# Editing a minibinder against an HD domain-containing protein

The target is an HD domain-containing protein from the DPANN group.

Target sequence: MVFKRKLTKEEVRVLEKIIEFVEEKHHRAEGHDYSHVLEVCKHAIEISRKIREPVDPFVMLGGALLHDIGRVGAKTGRFHGIDGASRAEEFLESLVKNTTTIHRITRIIVRHTPTSHIPPQSTEEKVISDADDIERLGFMGMIRGIMGKKGTMEEIIEDRIHKRLGDYDRLFFNVSKKLALPHFKETTQVSKTLKKKLKERLSEIKEIESYKVIKDEEK

Starting binder sequence: SIEAILEEAERILDRIEANPGNSDESFEQLFRLAALVIKRSPFHGAALARYIIAMPSLSPRVRDRGLYKASEEAGVNIDDLKALVERELRR

A model of the two together, with the target as the first chain:
């Protein structure tokens, strides 16, 4: 199913302003770069065209473009959705007269991440949640998920494996599952390989630690 | 700013995760931060309050006291605050 309606000229103008804002803010490529935002937009469009539920194209695209604005320069890991929604609201107040429309967009931003503990409700919210989940899957999604994490290699990799394997099950739409499946197969393959390599690494460490020459005979 | 408030909330959550058995004071601080966000943006403040309420180490007694104090601090009716938080809870 295609969009129920076309964007108005004013909506296009506002979206162009949103694009300028987002591109400027994500310019520095801090692990949540502009290319990720554009891929989420692409997935959102693909999903919205194939589902039965109607989607407001302005709300959906505004939400997709702004969904990660709270990750730029911010240290708020758990609350990047709320922080991003606040930044988006401030920005949109001068551009969008209808406060209901602004809040539909900011709800997408709050609810796009499972860390908010507030699940998506609207069709647009579910579309953006699914689009973002697809971007977290696959080889590139695994790499992006590791970037900037702190901890031992083992801790970071085990955490990523756990979270990424759960992302597929959170998908709302069947079309999203079809789009995600090749990426999820890559995630499964990478996870299996990483688990094997971590196990081998642990065995090597235990073998070295049991070697008495280093620990006992030197003193 | 809301960003600064959320950064402080992150630090408090880190303390709660480090010592969940002795966290009542930290939860009270989180609800005070939620009140500050509610004053600036009721929807975003309700989203923060929803996150706090979902935490497994939060006792019902500290939750109820925290929501009441947040309503007083934010200058909103407690039943209106509960309704706003409940609206964010619905799926």
């Amino acid at each position: 199913m295609v969009f129920k309606r076309k964007l108005t000229k004013e909506e296009v103008r506002v979206l162009e302003k949103i694009i300028e804002f987002v591109e400027e803010k994500h310019h520095r490529a801090e692990g949540h770069d502009y290319s990720h935002v554009l891929e989420v937009c692409k997935h959102a469009i693909e999903i919205s065209r194939k589902i039965r539920e109607p989607v407001d194209p302005f709300v959906m695209l505004g939400g997709a473009l702004l969904h990660d604005i709270g990750r730029v320069g911010a240290k708020t890991g758990r609350f990047h959705g709320i922080d991003g929604a606040s930044r988006a609201e401030e920005f949109l107040e001068s551009l969008v007269k209808n406060t209901t429309t602004i809040h539909r967009i900011t709800r997408i931003i709050v609810r796009h991440t499972p860390t908010s503990h507030i699940p998506p409700q609207s069709t647009e919210e579910k579309v953006i949640s699914d689009a973002d989940d697809i971007e977290r899957l696959g080889f590139m999604g695994m790499i992006r998920g590791i970037m900037g994490k702190k901890g031992t290699m083992e801790e970071i990799i085990e955490d990523r494996i756990h979270k990424r394997l759960g992302d597929y099950d959170r998908l709302f739409f069947n079309v999203s599952k079809k789009l995600a499946l090749p990426h999820f197969k890559e995630t499964t393959q990478v996870s299996k390989t990483l688990k094997k390599k971590l196990k081998e690494r642990l065995s090597e460490i235990k073998e070295i630690e049991s070697y008495k020459v280093i620990k006992d005979e030197e003193k | 700013s809301i960003e600064a408030i959320l950064e402080e909330a992150e630090r408090i959550l880190d303390r709660i995760e480090a010592n969940p058995g002795n966290s009542d004071e930290s939860f009270e601080q989180l609800f005070r931060l939620a009140a500050l966000v509610i004053k600036r943006s009721p929807f975003h403040g309700a989203a923060l309050a929803r996150y706090i309420i979902a935490m497994p180490s939060l006792s019902p007694r500290v939750r109820d006291r925290g929501l009441y104090k947040a309503s007083e601090e934010a200058g909103v009716n407690i039943d209106d605050l509960k309704a706003l938080v409940e609206r964010e809870l619905r799926r």

All structures and effects on binding described here are computed, and none has been tested by experiment.

## Trial 1: F43Y

F43Y outperforms the starting design in silico and becomes the current lead. In the binder's third helix, tyrosine lies against target R107 and V110 just as phenylalanine did. The added hydroxyl may suit this partly polar surface, but it finds no clear partner. Binder E3 gains a salt bridge to target K75, though the contacts leave the improvement largely unexplained.

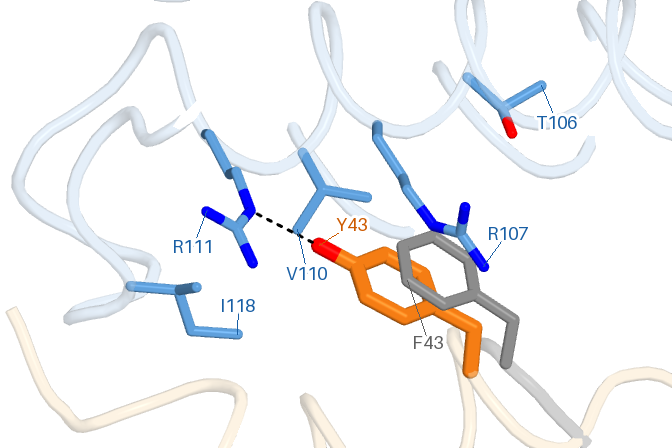
F43Y beside target R107, V110 and R111, with the old side chain gray, the new one orange and target residues blue. Dashes in these pictures mark polar contacts in a single prediction; some don't hold up in repeat predictions, and the text doesn't count them.

## Trial 2: E10D+Y51Q

With E10D+Y51Q, predicted binding is stronger, and both edits enter the current lead. In the first helix, the shorter D10 keeps the salt bridge to target R78 and adds contact with T76, while giving up a hydrogen bond to the F79 backbone. In the third helix, Q51 replaces a bulky ring with an amide that hydrogen-bonds to the backbone of target R78 and T115.

Binder L6 and E7 now also reach target T76. Smaller side chains may let the binder settle closer to this loop, but neither edit can be credited alone.

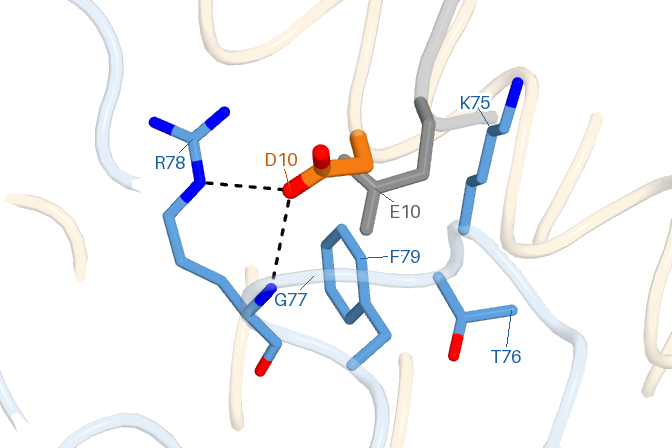
E10D with the target loop from K75 to F79.

## Trial 3: L6Q+E7L

L6Q+E7L underperforms the current lead by a wide margin in silico and is dropped. Binder L6 had nestled among target T76, F79, I82 and D83, with E7 beside K75 and T76. The variant cannot be placed reliably on the target, so its contacts are unknown. Putting a polar amide against greasy F79 and I82 is a plausible cause, although E7L may contribute.

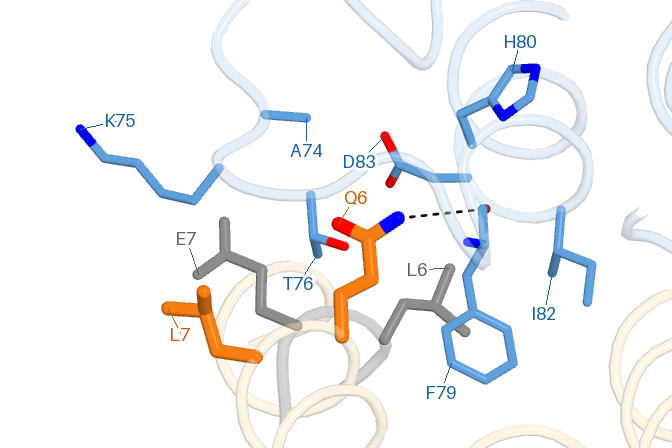
L6Q+E7L near target K75, T76, F79, I82 and D83.

## Trial 4: E7P+E88K

E7P+E88K is predicted to bind more weakly, so the current lead stands. Binder P7 still touches target T76 but loses K75, and proline tends to distort a helix because it lacks a backbone NH. In the fifth helix, the charge reversal at binder position 88 removes a salt bridge and a backbone hydrogen bond to target R111. Either change could be responsible.

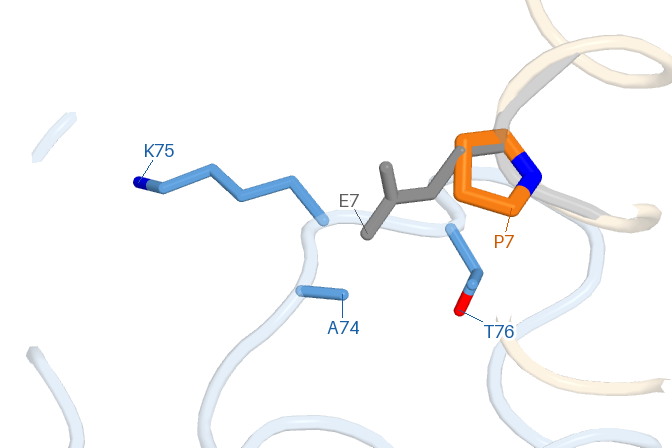
E7P beside target A74, K75 and T76.

## Trial 5: Q51M+E88I

Q51M+E88I leaves predicted binding about the same and is not kept. Binder M51 stays against target F79 and S116 but cannot make glutamine's hydrogen bonds. Binder I88 trades the salt bridge to target R111 for nonpolar contact with I118, retaining the backbone hydrogen bond. The lost polar interactions therefore look replaceable, though gains and losses may be cancelling.

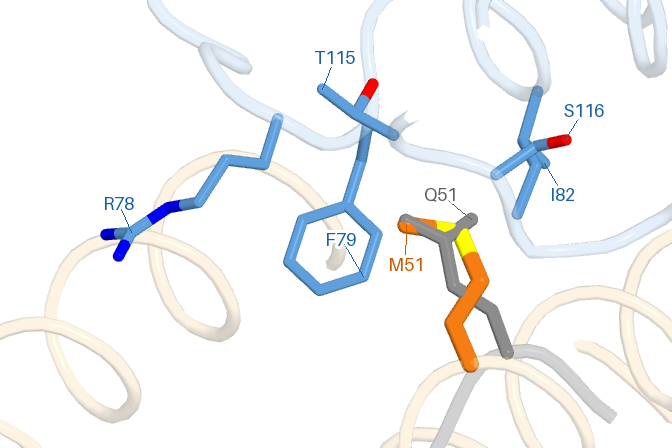
Q51M among target R78, F79, T115 and S116.

## Trial 6: E3S+R50N

E3S+R50N is predicted to stabilize the complex, and the pair joins the current lead. Binder E3 had formed a salt bridge with target R87 while sitting uncomfortably near the negative D83. Serine gives up the bridge and hydrogen-bonds to D83 instead, turning a likely repulsion into an attraction. In the third helix, N50 touches target I118 as arginine did. Position 3 offers the clearer explanation, but its effect is not isolated.

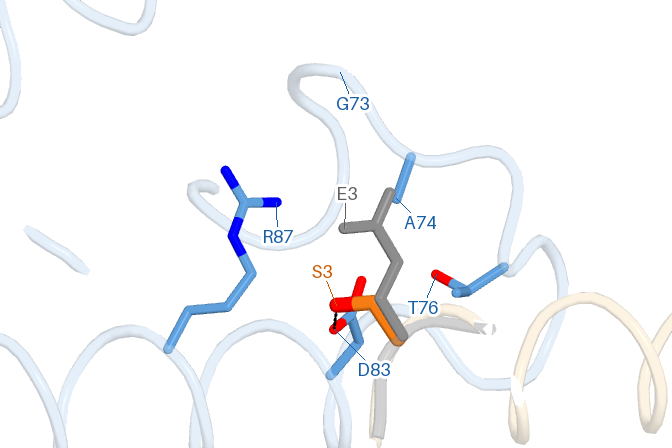
E3S near target A74, D83 and R87.

## Trial 7: A9G+R90M

In silico, A9G+R90M performs on a par with the current lead, which is retained. Losing the methyl group at binder position 9 leaves only a glancing contact with target F79. Near the binder's C-terminus, M90 rests against target P119, whereas arginine had merely brushed Q121. These changes may offset each other, or both may matter little.

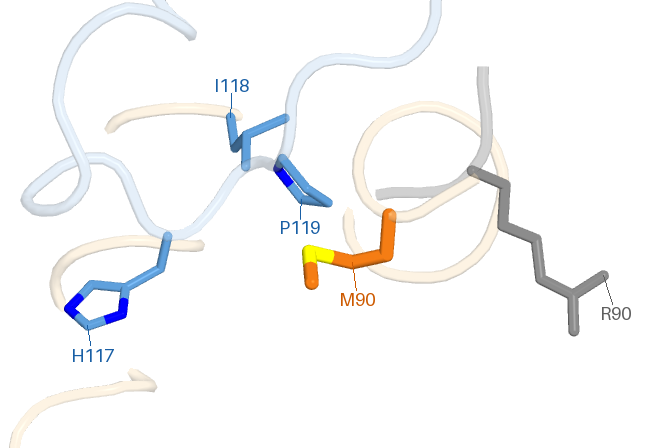
R90M beside target H117, I118 and P119.

## Trial 8: H44M+M55L

Predicted binding is essentially unchanged by H44M+M55L, and neither edit is carried forward. In the third helix, H44 had lain against target A85 and S86 and hydrogen-bonded to E89. Methionine gives up that bond and touches I82, A85 and T106, apparently an even exchange of polar for nonpolar contact. Binder position 55, in a loop, has no lasting contact with the target before or after.

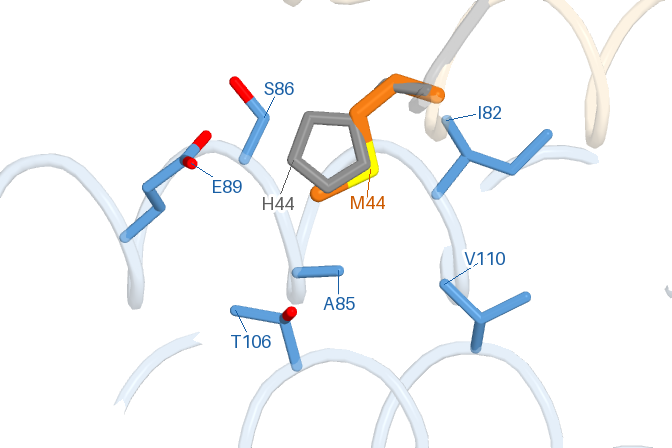
H44M among target I82, A85, S86, E89 and T106.

## Trial 9: H44F+I53M

H44F+I53M is predicted to bind more tightly and becomes the current lead. Binder F44 loses histidine's hydrogen bond but spreads across target I82, A85, S86, E89, T106 and V110. A broad, nonpolar ring seems to fill this pocket between target helices well. Nearby, binder Y43 gains a hydrogen bond to target R111, and binder L89 engages target R111 and I118.

Binder position 53 stays clear of the target, making F44 the likelier source of the gain, although M53 could act through the binder's fold.

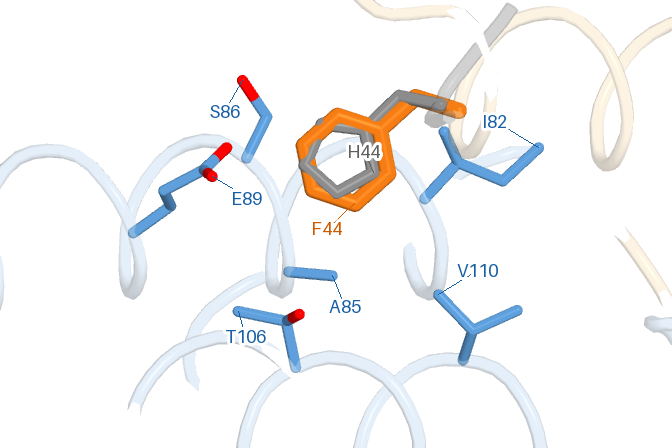
H44F among target I82, A85, S86, E89, T106 and V110.

## Trial 10: A9I+N50E

A9I+N50E is predicted to destabilize the complex and is discarded. Binder I9 touches target F79 as alanine did, gaining no new partner for its bulk. In the current lead, N50 hydrogen-bonds to the backbone of target S116 and H117; glutamate loses those bonds and leans on I118. A neutral amide, able to both donate and accept, may suit this backbone better, though crowding by I9 cannot be excluded.

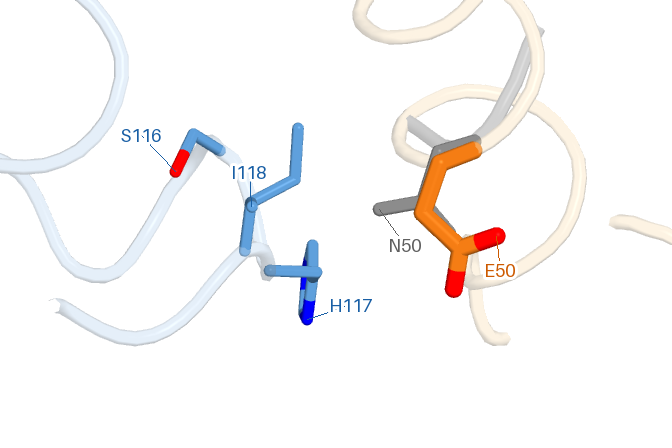
N50E beside target S116, H117 and I118.

## Trial 11: F44R

Predicted binding is far weaker with F44R, so the current lead keeps phenylalanine. Arginine forms a salt bridge with target E89 and a hydrogen bond with S86, but loses contact with T106 and V110. This lone edit shows that added polar bonds need not help. They probably cannot repay the loss of ring packing and the cost of stripping water from a charge in a partly nonpolar pocket.

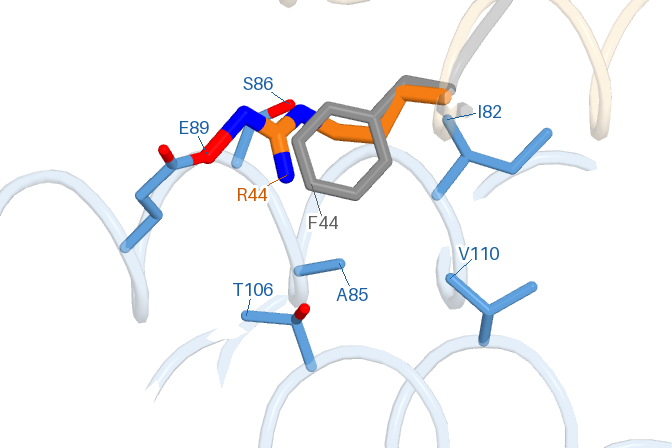
F44R among target I82, S86, E89, T106 and V110.

## Trial 12: D14Y+E17Y

D14Y+E17Y roughly matches the current lead in silico and is not adopted. Both acids in the binder's first helix had formed salt bridges with target R78. Y14 finds no consistent partner, and Y17 only grazes that arginine. The bridges appear to add little, perhaps because water competes for exposed charges.

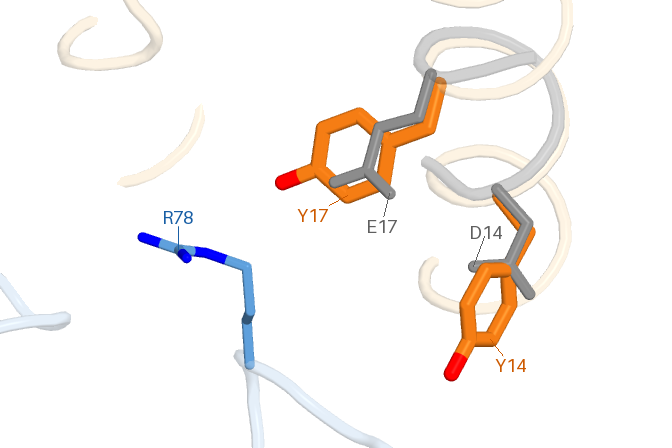
D14Y+E17Y around target R78.

## Trial 13: F44L+L89N

F44L+L89N underperforms in silico, leaving the current lead in place. Binder L44 still touches target I82, A85 and S86 but no longer reaches E89, T106 or V110, suggesting that it underfills the pocket. In the binder's fifth helix, N89 loses leucine's contact with target I118 and the backbone hydrogen bonds to R111 and Q121. Both sites lose contact, so the cost cannot be assigned to one.

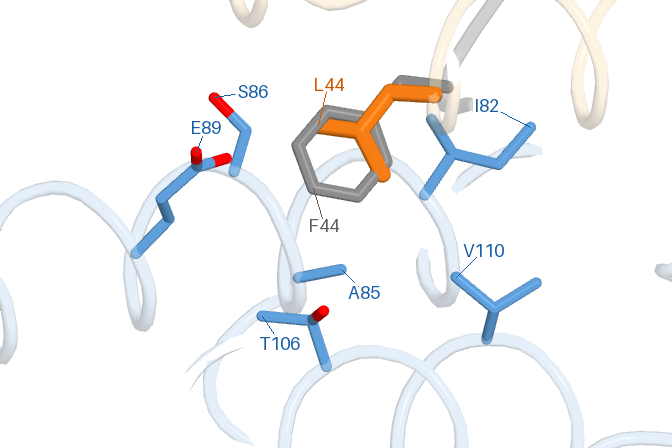
F44L among target I82, A85, S86, T106 and V110.

## Trial 14: L6S+D14Y

L6S+D14Y is predicted to bind much more weakly and is set aside. Small, polar S6 touches only target D83, abandoning T76, F79 and I82. Binder Y14 exchanges the salt bridge to target R78 for contact with T76. Because D14Y was tolerated in trial 12, the loss of leucine's nonpolar bulk is the probable cause.

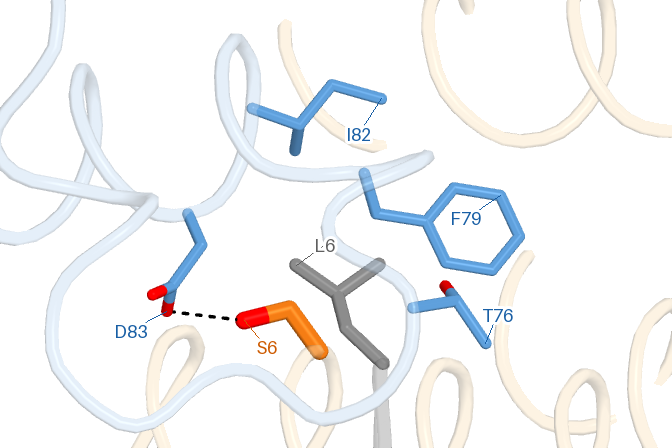
L6S beside target T76, F79, I82 and D83.

## Trial 15: D10S

D10S makes no appreciable difference to predicted binding, and the current lead keeps aspartate. Serine retains contact with target T76 but loses G77, F79 and the hydrogen bonds and salt bridge to R78. Binder D14 also loses its bridge, while Q51 gains a hydrogen bond to the target T115 backbone and M55 meets F79. Despite its rich network, D10 appears dispensable, possibly because these other contacts compensate.

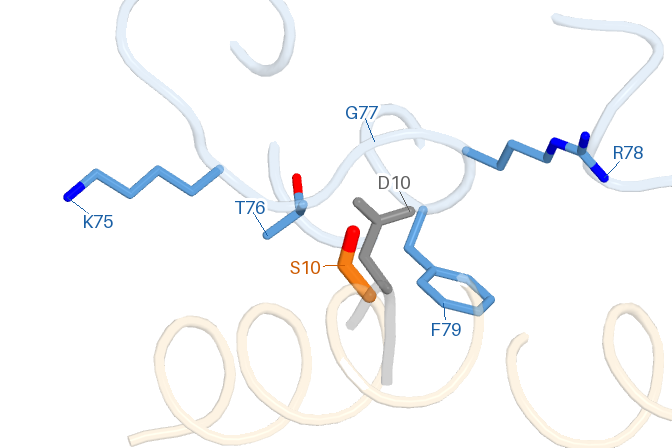
D10S along the target loop from K75 to F79.

## Trial 16: L6Y+Y43K

L6Y+Y43K gives weaker predicted binding and is not kept. Binder Y6 touches the same target residues as leucine. K43 leaves target R107, V110 and R111 for a salt bridge with E89 and a hydrogen bond with H103, and binder F44 loses V110 as well. Lysine may be repelled by the arginines that the ring had lain against. That points to position 43, though Y6 could also fit less comfortably.

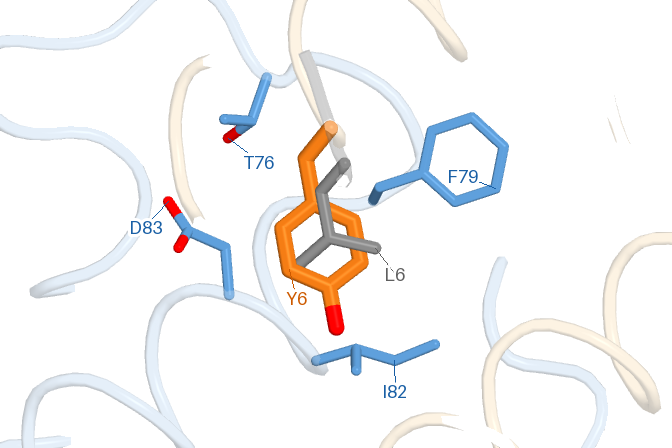
L6Y among target T76, F79, I82 and D83.

## Trial 17: A9E+Y43H

A9E+Y43H is predicted to destabilize the complex, so the current lead is unchanged. Binder E9 still touches target F79 but places a charge against its nonpolar ring. H43 shifts to target H103, losing R107, V110 and the hydrogen bond to R111. As in trial 16, position 43 seems to benefit from a larger, less polar ring, but a second edit again clouds the inference.

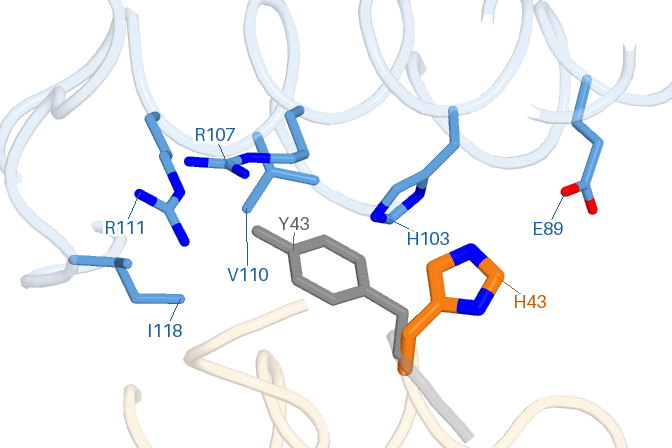
Y43H near target H103, R107, V110 and R111.

## Trial 18: S3A+L6A

S3A+L6A underperforms the current lead in silico and is dropped. Binder A3 touches target R87 but lacks the hydroxyl that bonded to D83. Binder A6 reaches only target D83, and binder E7 and D10 also lose hold of T76. The decline is smaller than in the variants carrying serine or glutamine at position 6, perhaps because alanine is nonpolar and favors a helix, though the accompanying edits differ.

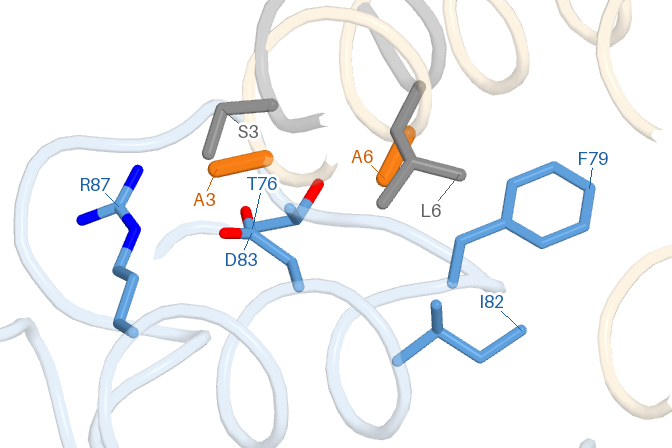
S3A+L6A beside target T76, F79, I82, D83 and R87.

## The final design

The best design overall comes from trial 9 and carries E3S+E10D+F43Y+H44F+R50N+Y51Q+I53M. It far outperforms the starting design in silico, and its interface is modeled with confidence.

Final binder sequence: SISAILEEADRILDRIEANPGNSDESFEQLFRLAALVIKRSPYFGAALANQIMAMPSLSPRVRDRGLYKASEEAGVNIDDLKALVERELRR

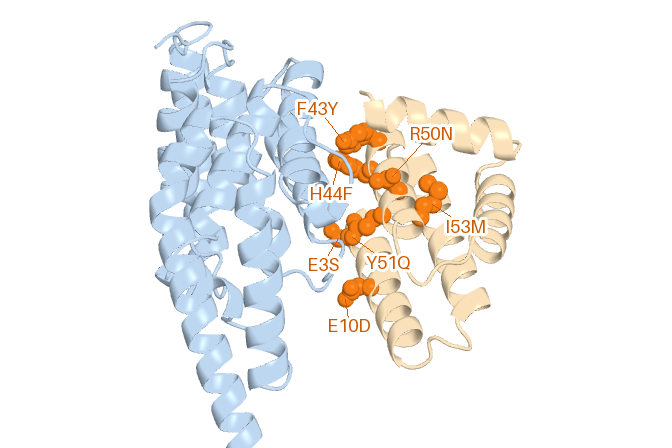
The whole final complex, with the target pale blue, the binder pale orange and side chains that differ from the start shown as orange spheres.

## What this target wants from a binder

The predictions favor nonpolar and aromatic anchors in the binder's first and third helices. Position 44 does best with phenylalanine filling the pocket bounded by target I82, A85, T106 and V110. Position 6 appears to need leucine-like bulk against target F79 and I82, and position 43 favors tyrosine across target R107 and V110.

Around these anchors, the favored designs carry neutral polar side chains: binder S3 beside target D83, and N50 and Q51 against the target backbone. Binder L89 adds contact with target I118. All of these were changed only in pairs, so their individual value is less certain. The binder's acids at 10, 14 and 17 can be replaced with little predicted cost, despite their salt bridges to target R78.

The predictions argue most strongly against arginine at binder position 44 and small or polar residues at 6. More tentatively, they disfavor lysine or histidine at 43, bulk or charge at 9, glutamate at 50 and proline in the first helix. On this surface, they reward well-fitted nonpolar contact more consistently than extra salt bridges.